# Minibinder design against Stage V sporulation protein S

The target was Stage V sporulation protein S from Chloroflexota, possibly a single domain of it: MNVIKVASHSRPYKVAGAIAGVFREHRRAEIQVIGAGAVNQAVKALIIARSYLLEDGYTPVVIPLFVDIEIHGRVRTAIRFVVLDASDTEAIQHVPLHMELPPEPGTESDGGEEDSSETEENTSSE

Starting minibinder: QSNLSPEERRQAEREFAMRYLQIMFFKLSIAETEEDIEALFRESDYFAERLEEYEQFLEELAAQ

Co-folded model of the target and the binder:
């Protein structure tokens, strides 16, 4: 799933064009941001993209959700915006309000699989 | 009173941001004029500045 990542210096009109383009092709677009500046540019881009999609006869809705991302052992909060058509009620029902992503590839990405065959559990009690 | 855990700070930031986003997208859903759209652009700038200040405030509070 291709997610449009927006930075604090992204140009809203250019991002809006990308959002509309992806939506026309897939009937869905997803945008992800970290930090207040990037949120600002993404919201502006979404406002513009809504106008484009309305002119095309769609009824776009924007669903924000939080994504927790672990980077270098620290958890950071990203915001993801999901753009869907209001008629696509099944897709809308499947958008969670919050999710956690696995650690980014290329950063200590050797976790997440069950490969321990040692079941030695210390009974540390309180 | 002034010791916020990292998770509590993130939760406070999420609640602040979500409230703004809910208001923004509600206003967008009823926007009818170009003036409404232009106002939302200005509100987005204003909110981004407030979110940065709120994050800094929470960080200072956690540092006691």

Every structure and binding outcome below came from computation, and none was measured in an experiment.

## Helix 1 and the target's nonpolar surface

The first candidate carried M24I in binder helix 1, a swap predicted to be beneficial. M24 had rested against target V43, whereas I24 only grazed it, so the contacts did not explain the gain. This candidate became the parent sequence.

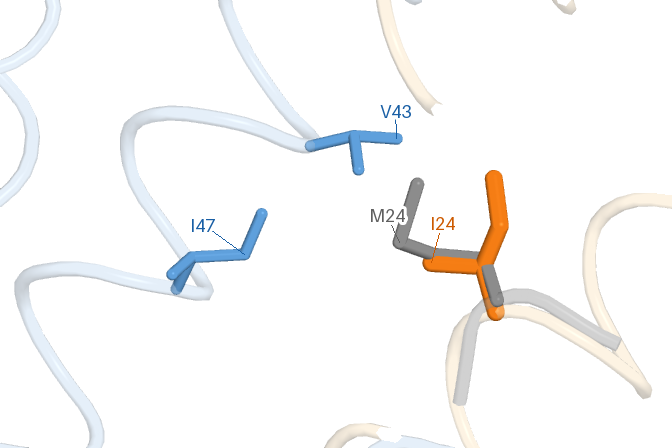
M24I is shown beside target V43 and I47, with the old side chain gray, the new one orange and target residues blue. Dashes in these pictures mark polar contacts in a single prediction; only those that persist from model to model count as bonds in the text.

F25Y was predicted to be strongly deleterious. F25 had sat among target L46, V62, P64 and F81, and tyrosine kept only V62 and P64. Backbone hydrogen bonds from binder L28 and A31 to target R50 also disappeared. The added hydroxyl was probably a poor match for this nonpolar pocket.

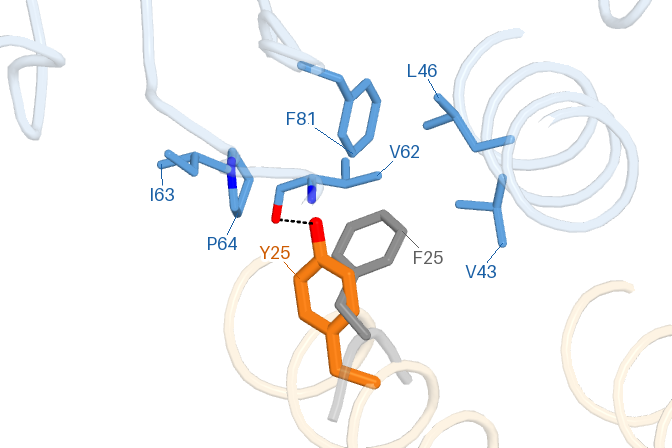
F25Y is shown with target V43, L46, V62, I63, P64 and F81.

With A17I/L28A/E55V/Q56R, predicted affinity was higher. I17 reached target I79 as well as F66, while A28 kept target I47 but gave up R50. In helix 2, neither V55 nor R56 had a lasting contact with the target. Binder Y20, I24 and L40 settled against target V39, V43 and I47, respectively, although M18, L21 and F25 lost some packing. This comparison could not apportion the credit, and all four swaps passed into the new parent sequence.

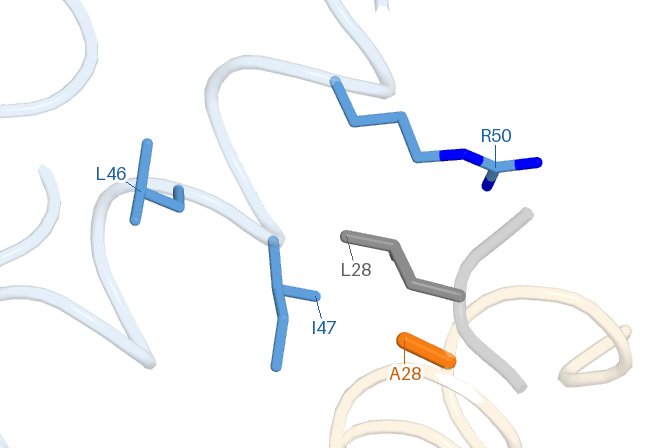
L28A is shown with target L46, I47 and R50.

## Helix 2 beside target N40 and K44

The D45A candidate was predicted to bind much worse than the parent sequence. Binder D45 had formed a hydrogen bond with target N40 and a salt bridge with target K44, while alanine offered only a backbone hydrogen bond to N40. Nonpolar contacts gained elsewhere apparently could not make up for the missing carboxylate.

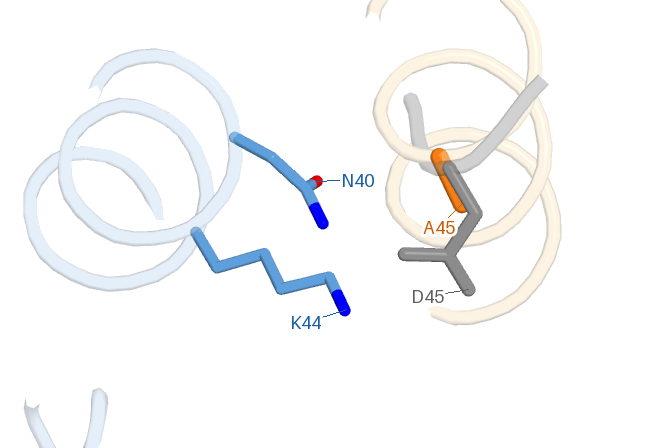
D45A is shown with target N40 and K44.

Predicted affinity was lower for F41E. The binder's aromatic ring had covered target K44, I47 and I48, but glutamate met only K44. An acid beside a lysine can look attractive, yet here it left the isoleucines without their hydrophobic partner, which likely mattered more.

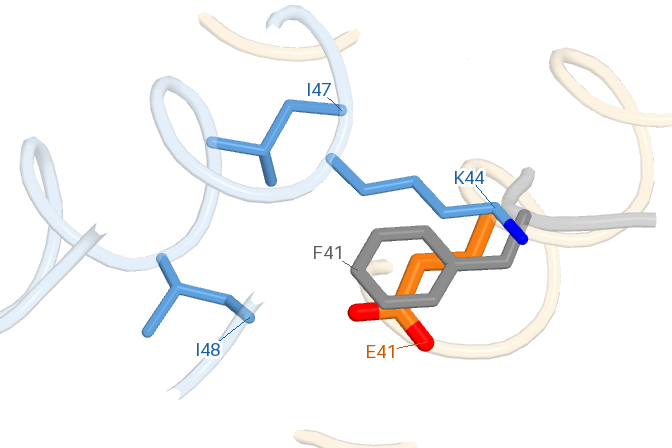
F41E is shown with target K44, I47 and I48.

## Helix 1 across the target's strands and helix

I17V/F25M/S29D/S44K was predicted to be highly deleterious. The candidate could not be placed reliably on the target, so only the old contacts offered clues. The swaps shortened the side chain on target F66 and I79, removed the ring lying against target V43, V62 and F81, and added an acid near target R50. They also replaced a serine that had hydrogen-bonded to target N40 with a long, positive side chain. Any of these could have contributed.

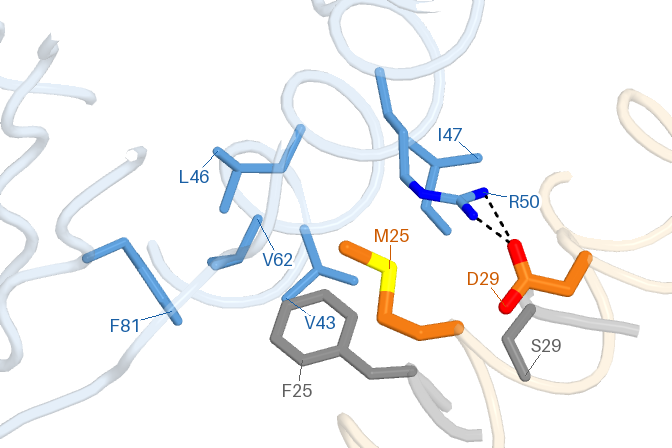
F25M and S29D are shown with target V43, L46, I47, R50, V62 and F81.

The candidate with E13L/I17V/Y20D/F25W was predicted to bind worse, and its pose shifted. L13 picked up target F66, V17 moved from target F66 and I79 to P64, and D20 lost the tyrosine's contact with target V39. W25 lay against target L46, R50, P60 and V62 and hydrogen-bonded to the P60 backbone, but no longer met V43 or F81. Binder R14 also lost its salt bridge to target D68. The larger ring may have displaced the helix, though its effect was not isolated.

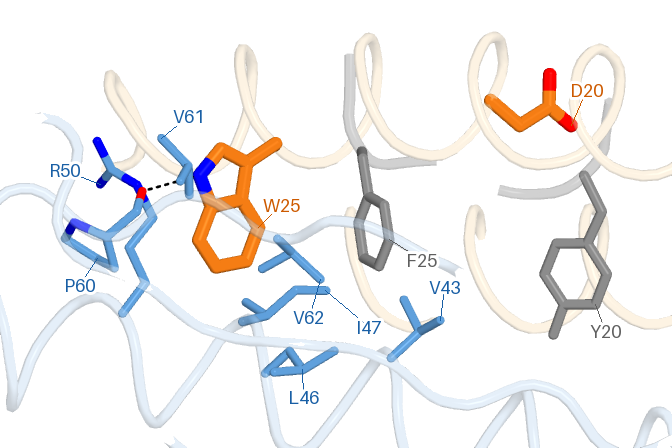
F25W and Y20D are shown with target V43, L46, I47, R50, P60, V61 and V62.

Y20R made predicted affinity much lower. Binder Y20 had leaned on target V39, whereas arginine found no stable partner. The contacts of binder I24 with target V43 and binder A28 with target I47 also went. The aromatic ring probably suited the nonpolar valine better than a flexible, charged chain did, and may have helped seat the rest of helix 1.

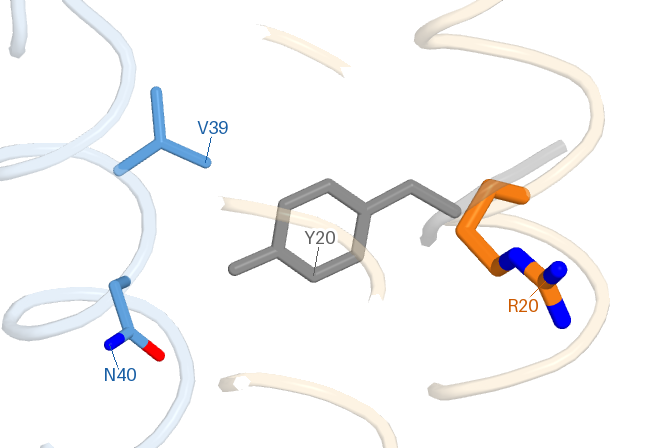
Y20R is shown with target V39 and N40.

M18I was predicted to be neutral. Isoleucine made firmer contact with target F66, which methionine had only brushed, but the closer fit brought no evident advantage. The parent sequence kept M18.

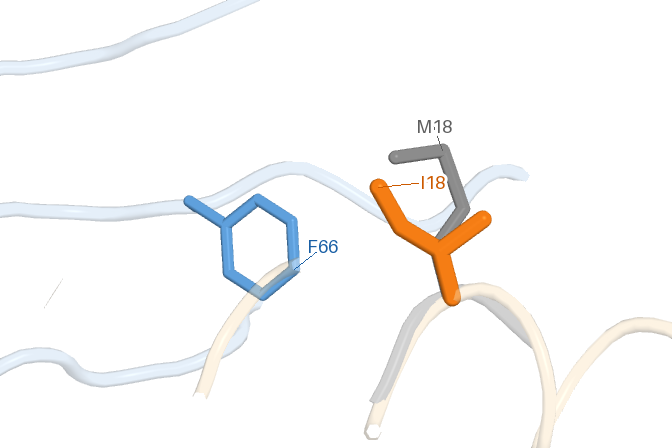
M18I is shown with target F66.

For R10H/Y20H/L21M/E52D, predicted affinity was far lower. H10 left target V75 and only skimmed T77, H20 failed to hold target V39, and M21 kept target F81 but lost P64. D52, like the glutamate before it, sat at the fringe of target A36. The losses were spread along helix 1 and could not be traced to one swap, although the one at position 20 echoed Y20R.

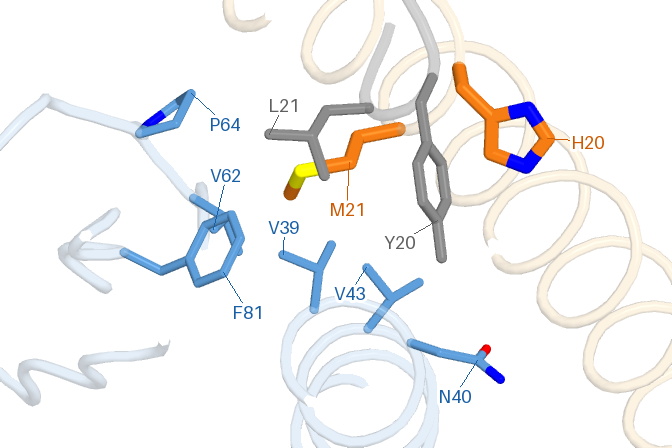
L21M and Y20H are shown with target V39, N40, V43, V62, P64 and F81.

On its own, F25L was predicted to be deleterious. Leucine kept target V62 and F81 and exchanged V43 for P64. New hydrogen bonds formed elsewhere, but binder Y20, L21 and A28 lost their contacts with target V39, P64 and I47, respectively. Together with F25Y, this suggested that the pocket favored the particular shape of phenylalanine, since neither hydrophobicity nor an aromatic ring was enough.

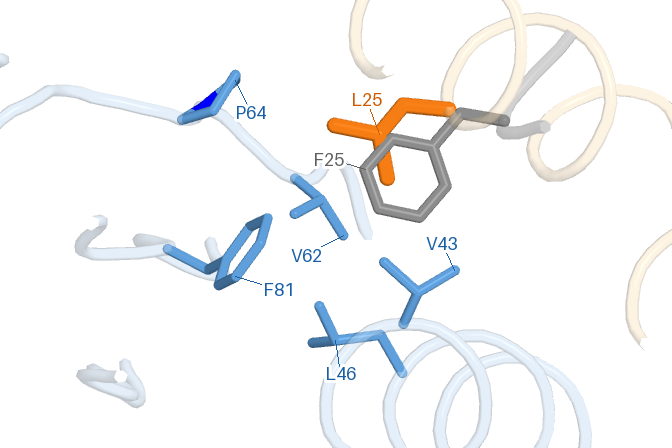
F25L is shown with target V43, L46, V62, P64 and F81.

M18V/L21E/F25W/A48M was predicted to bind far worse, and no dependable complex emerged. L21E put a charge where leucine had met target P64 and F81, while F25W enlarged the neighboring ring. A48M added bulk where alanine had fitted against target N40, and M18V altered a marginal contact with target F66. Burial of a charge and crowding were both plausible causes.

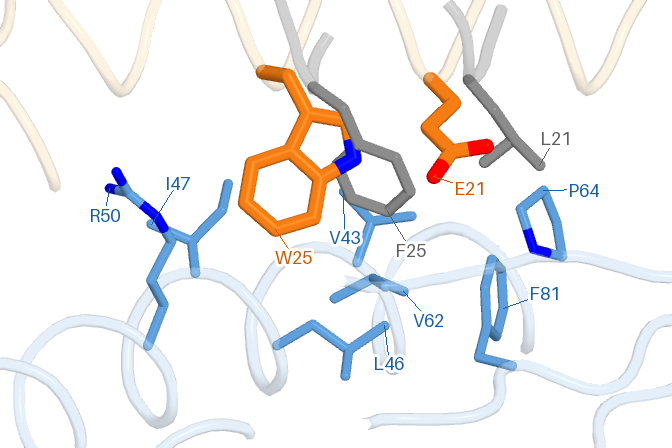
F25W and L21E are shown with target V43, L46, I47, R50, V62, P64 and F81.

Predicted affinity was also much lower for E13F/Y20M/L21E/D45M, whose position on the target was uncertain. Binder E13 had had only slight contact with target T77, but the other swaps struck established interactions. They removed the ring on target V39, the leucine on target P64 and F81, and the carboxylate shared by target N40 and K44. Losing that carboxylate had already been costly in D45A, so L21E could not be singled out.

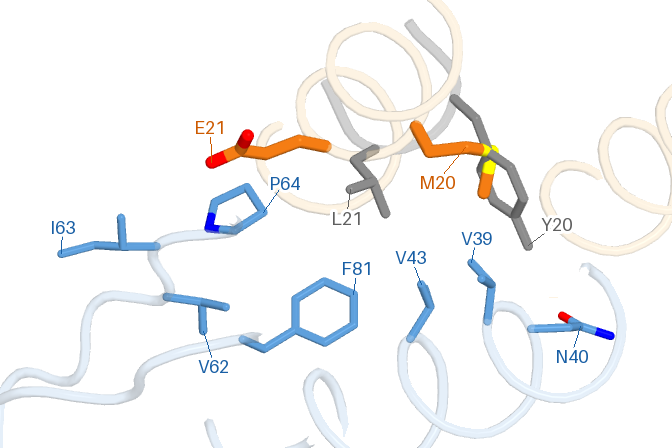
L21E and Y20M are shown with target V39, N40, V43, V62, I63, P64 and F81, with the candidate laid onto the parent's pose.

## Target I47 and its surroundings

R14A/I17L/F41Y/E52Q was predicted to be strongly deleterious and gave no trustworthy binding arrangement. R14A removed a side chain that had lain along target F66 and T77 and formed a salt bridge with D68. F41Y added a hydroxyl near target I47 and I48, I17L reshaped the side chain on target F66 and I79, and E52Q changed a peripheral residue near target A36. The lost arginine and the more polar ring were reasonable suspects, but neither was tested alone.

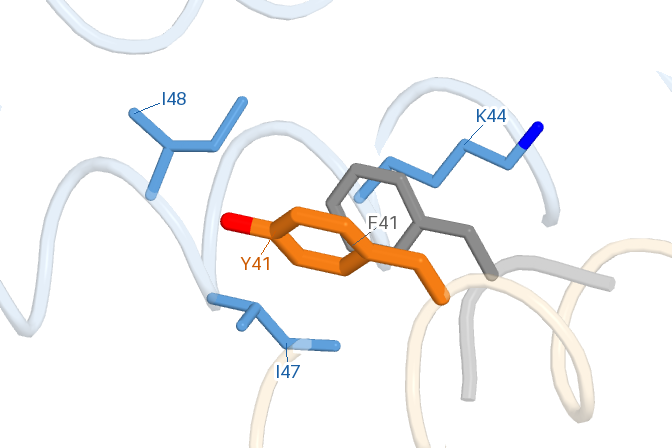
F41Y is shown with target K44, I47 and I48.

I17A/I24M/A28L/V55E, which restored the starting sequence apart from R56, was predicted to bind much worse than the parent sequence. A17 lost target F66 and I79, and M24 only grazed target V43. L28 regained its packing and backbone hydrogen bond with target R50, while E55 lay loosely near target G35 and A36. Q56R alone was therefore unlikely to account for the earlier gain.

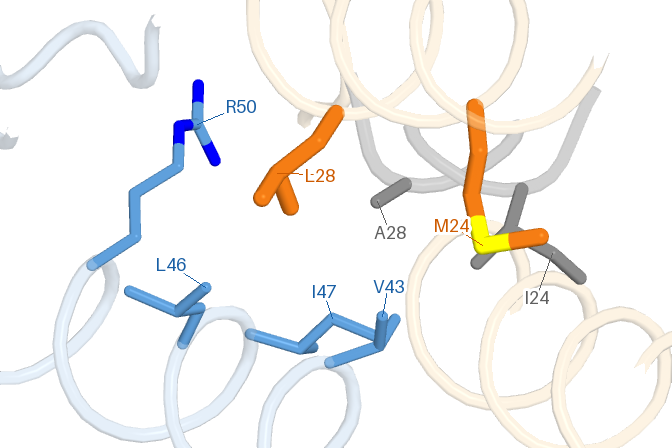
A28L and I24M are shown with target V43, L46, I47 and R50.

With A28L alone, predicted affinity was lower. Leucine reached target R50 in addition to I47, but binder I24 and F25 came away from target V43, and binder L40 from target I47. The bulkier residue seemed to gain a local contact at its neighbors' expense. This supported a real share for L28A in the earlier predicted improvement.

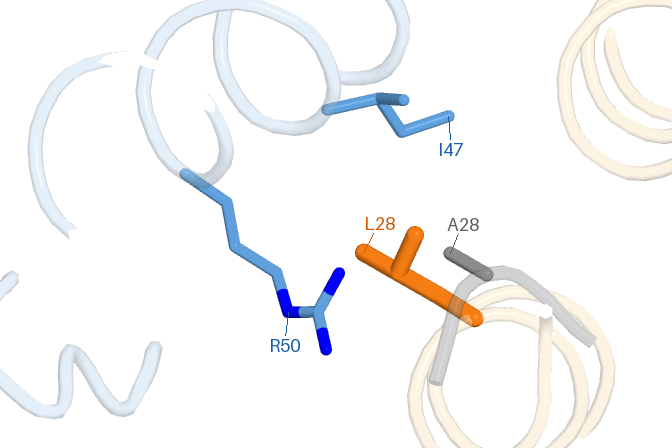
A28L is shown with target I47 and R50.

The single swap L40W was predicted to be severely deleterious. Binder L40 had fitted against target I47, and with tryptophan the complex could no longer be modelled with confidence. The large ring probably found too little room, either at the interface or between the binder's own helices.

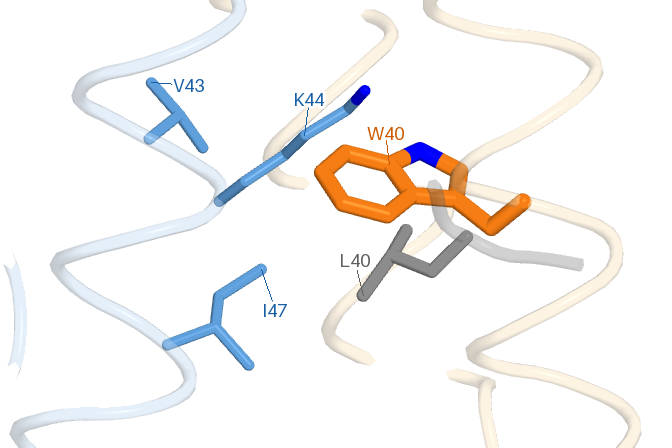
L40W is shown with target V43, K44 and I47.

The F41N candidate was predicted to bind worse. Like glutamate, asparagine retained target K44 but lost I47 and I48, and binder A28 again parted from I47. Because a neutral residue behaved much like a charged one, the missing hydrophobic surface was the likelier explanation for both.

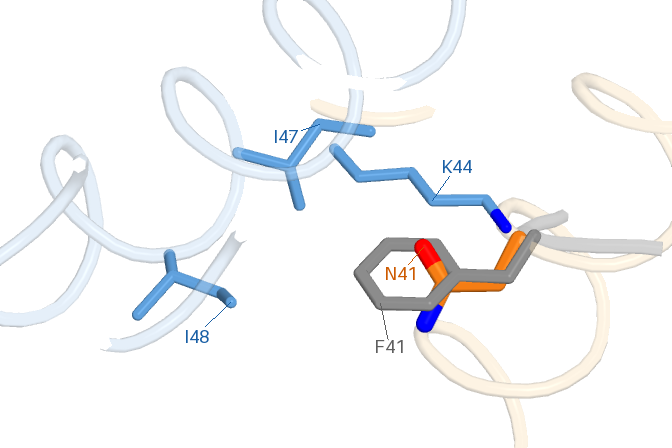
F41N is shown with target K44, I47 and I48.

I17L/Y20N/F41Q/S44A gave a far lower predicted affinity. L17 preserved the contacts with target F66 and I79, but N20 lost target V39 and Q41 held only target K44. A44 traded the serine's hydrogen bond to target N40 for contact with target V43. The losses at binder positions 20 and 41 matched those seen with single swaps, although the separate costs were unknown.

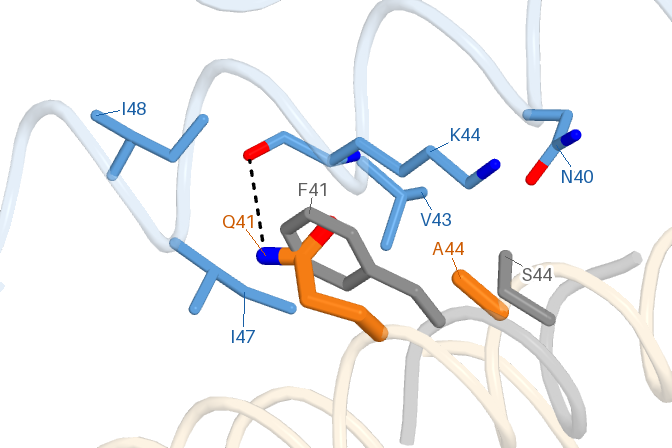
F41Q and S44A are shown with target N40, V43, K44, I47 and I48.

## The interface as a whole

The best design came from the third candidate and carried A17I/M24I/L28A/E55V/Q56R relative to the start. It was predicted to bind far better than the starting minibinder, with a confidently modelled interface.

Its sequence was: QSNLSPEERRQAEREFIMRYLQIIFFKASIAETEEDIEALFRESDYFAERLEEYVRFLEELAAQ

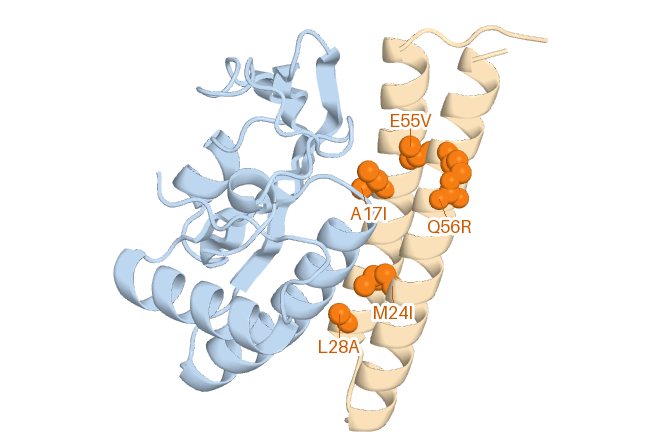
The whole complex is shown with the target pale blue, the binder pale orange and the side chains that differ from the start as orange spheres.

The predictions favored a closely fitted hydrophobic center. On binder helix 1, this meant phenylalanine at 25 against target V43, V62 and F81, tyrosine at 20 on target V39, and isoleucine at 24 on target V43. I17 and L21 extended the nonpolar surface over target F66, I79, P64 and F81, though neither was tested alone. Around target I47, the preferred set was a small alanine at binder position 28, leucine at 40 and phenylalanine at 41, with I37 alongside.

Polar contacts flanked this center. The predictions favored aspartate at binder position 45, facing target N40 and K44. The hydrogen bond from binder S44 to target N40 and the salt bridge from binder R14 to target D68 also appeared worth keeping, on weaker evidence from combined swaps. Binder position 18 accepted either methionine or isoleucine.

The changes to avoid, according to the predictions, were polar or charged replacements at binder positions 20 and 41, extra bulk at 28 or 40, loss of the acid at 45, and even conservative substitutes for F25.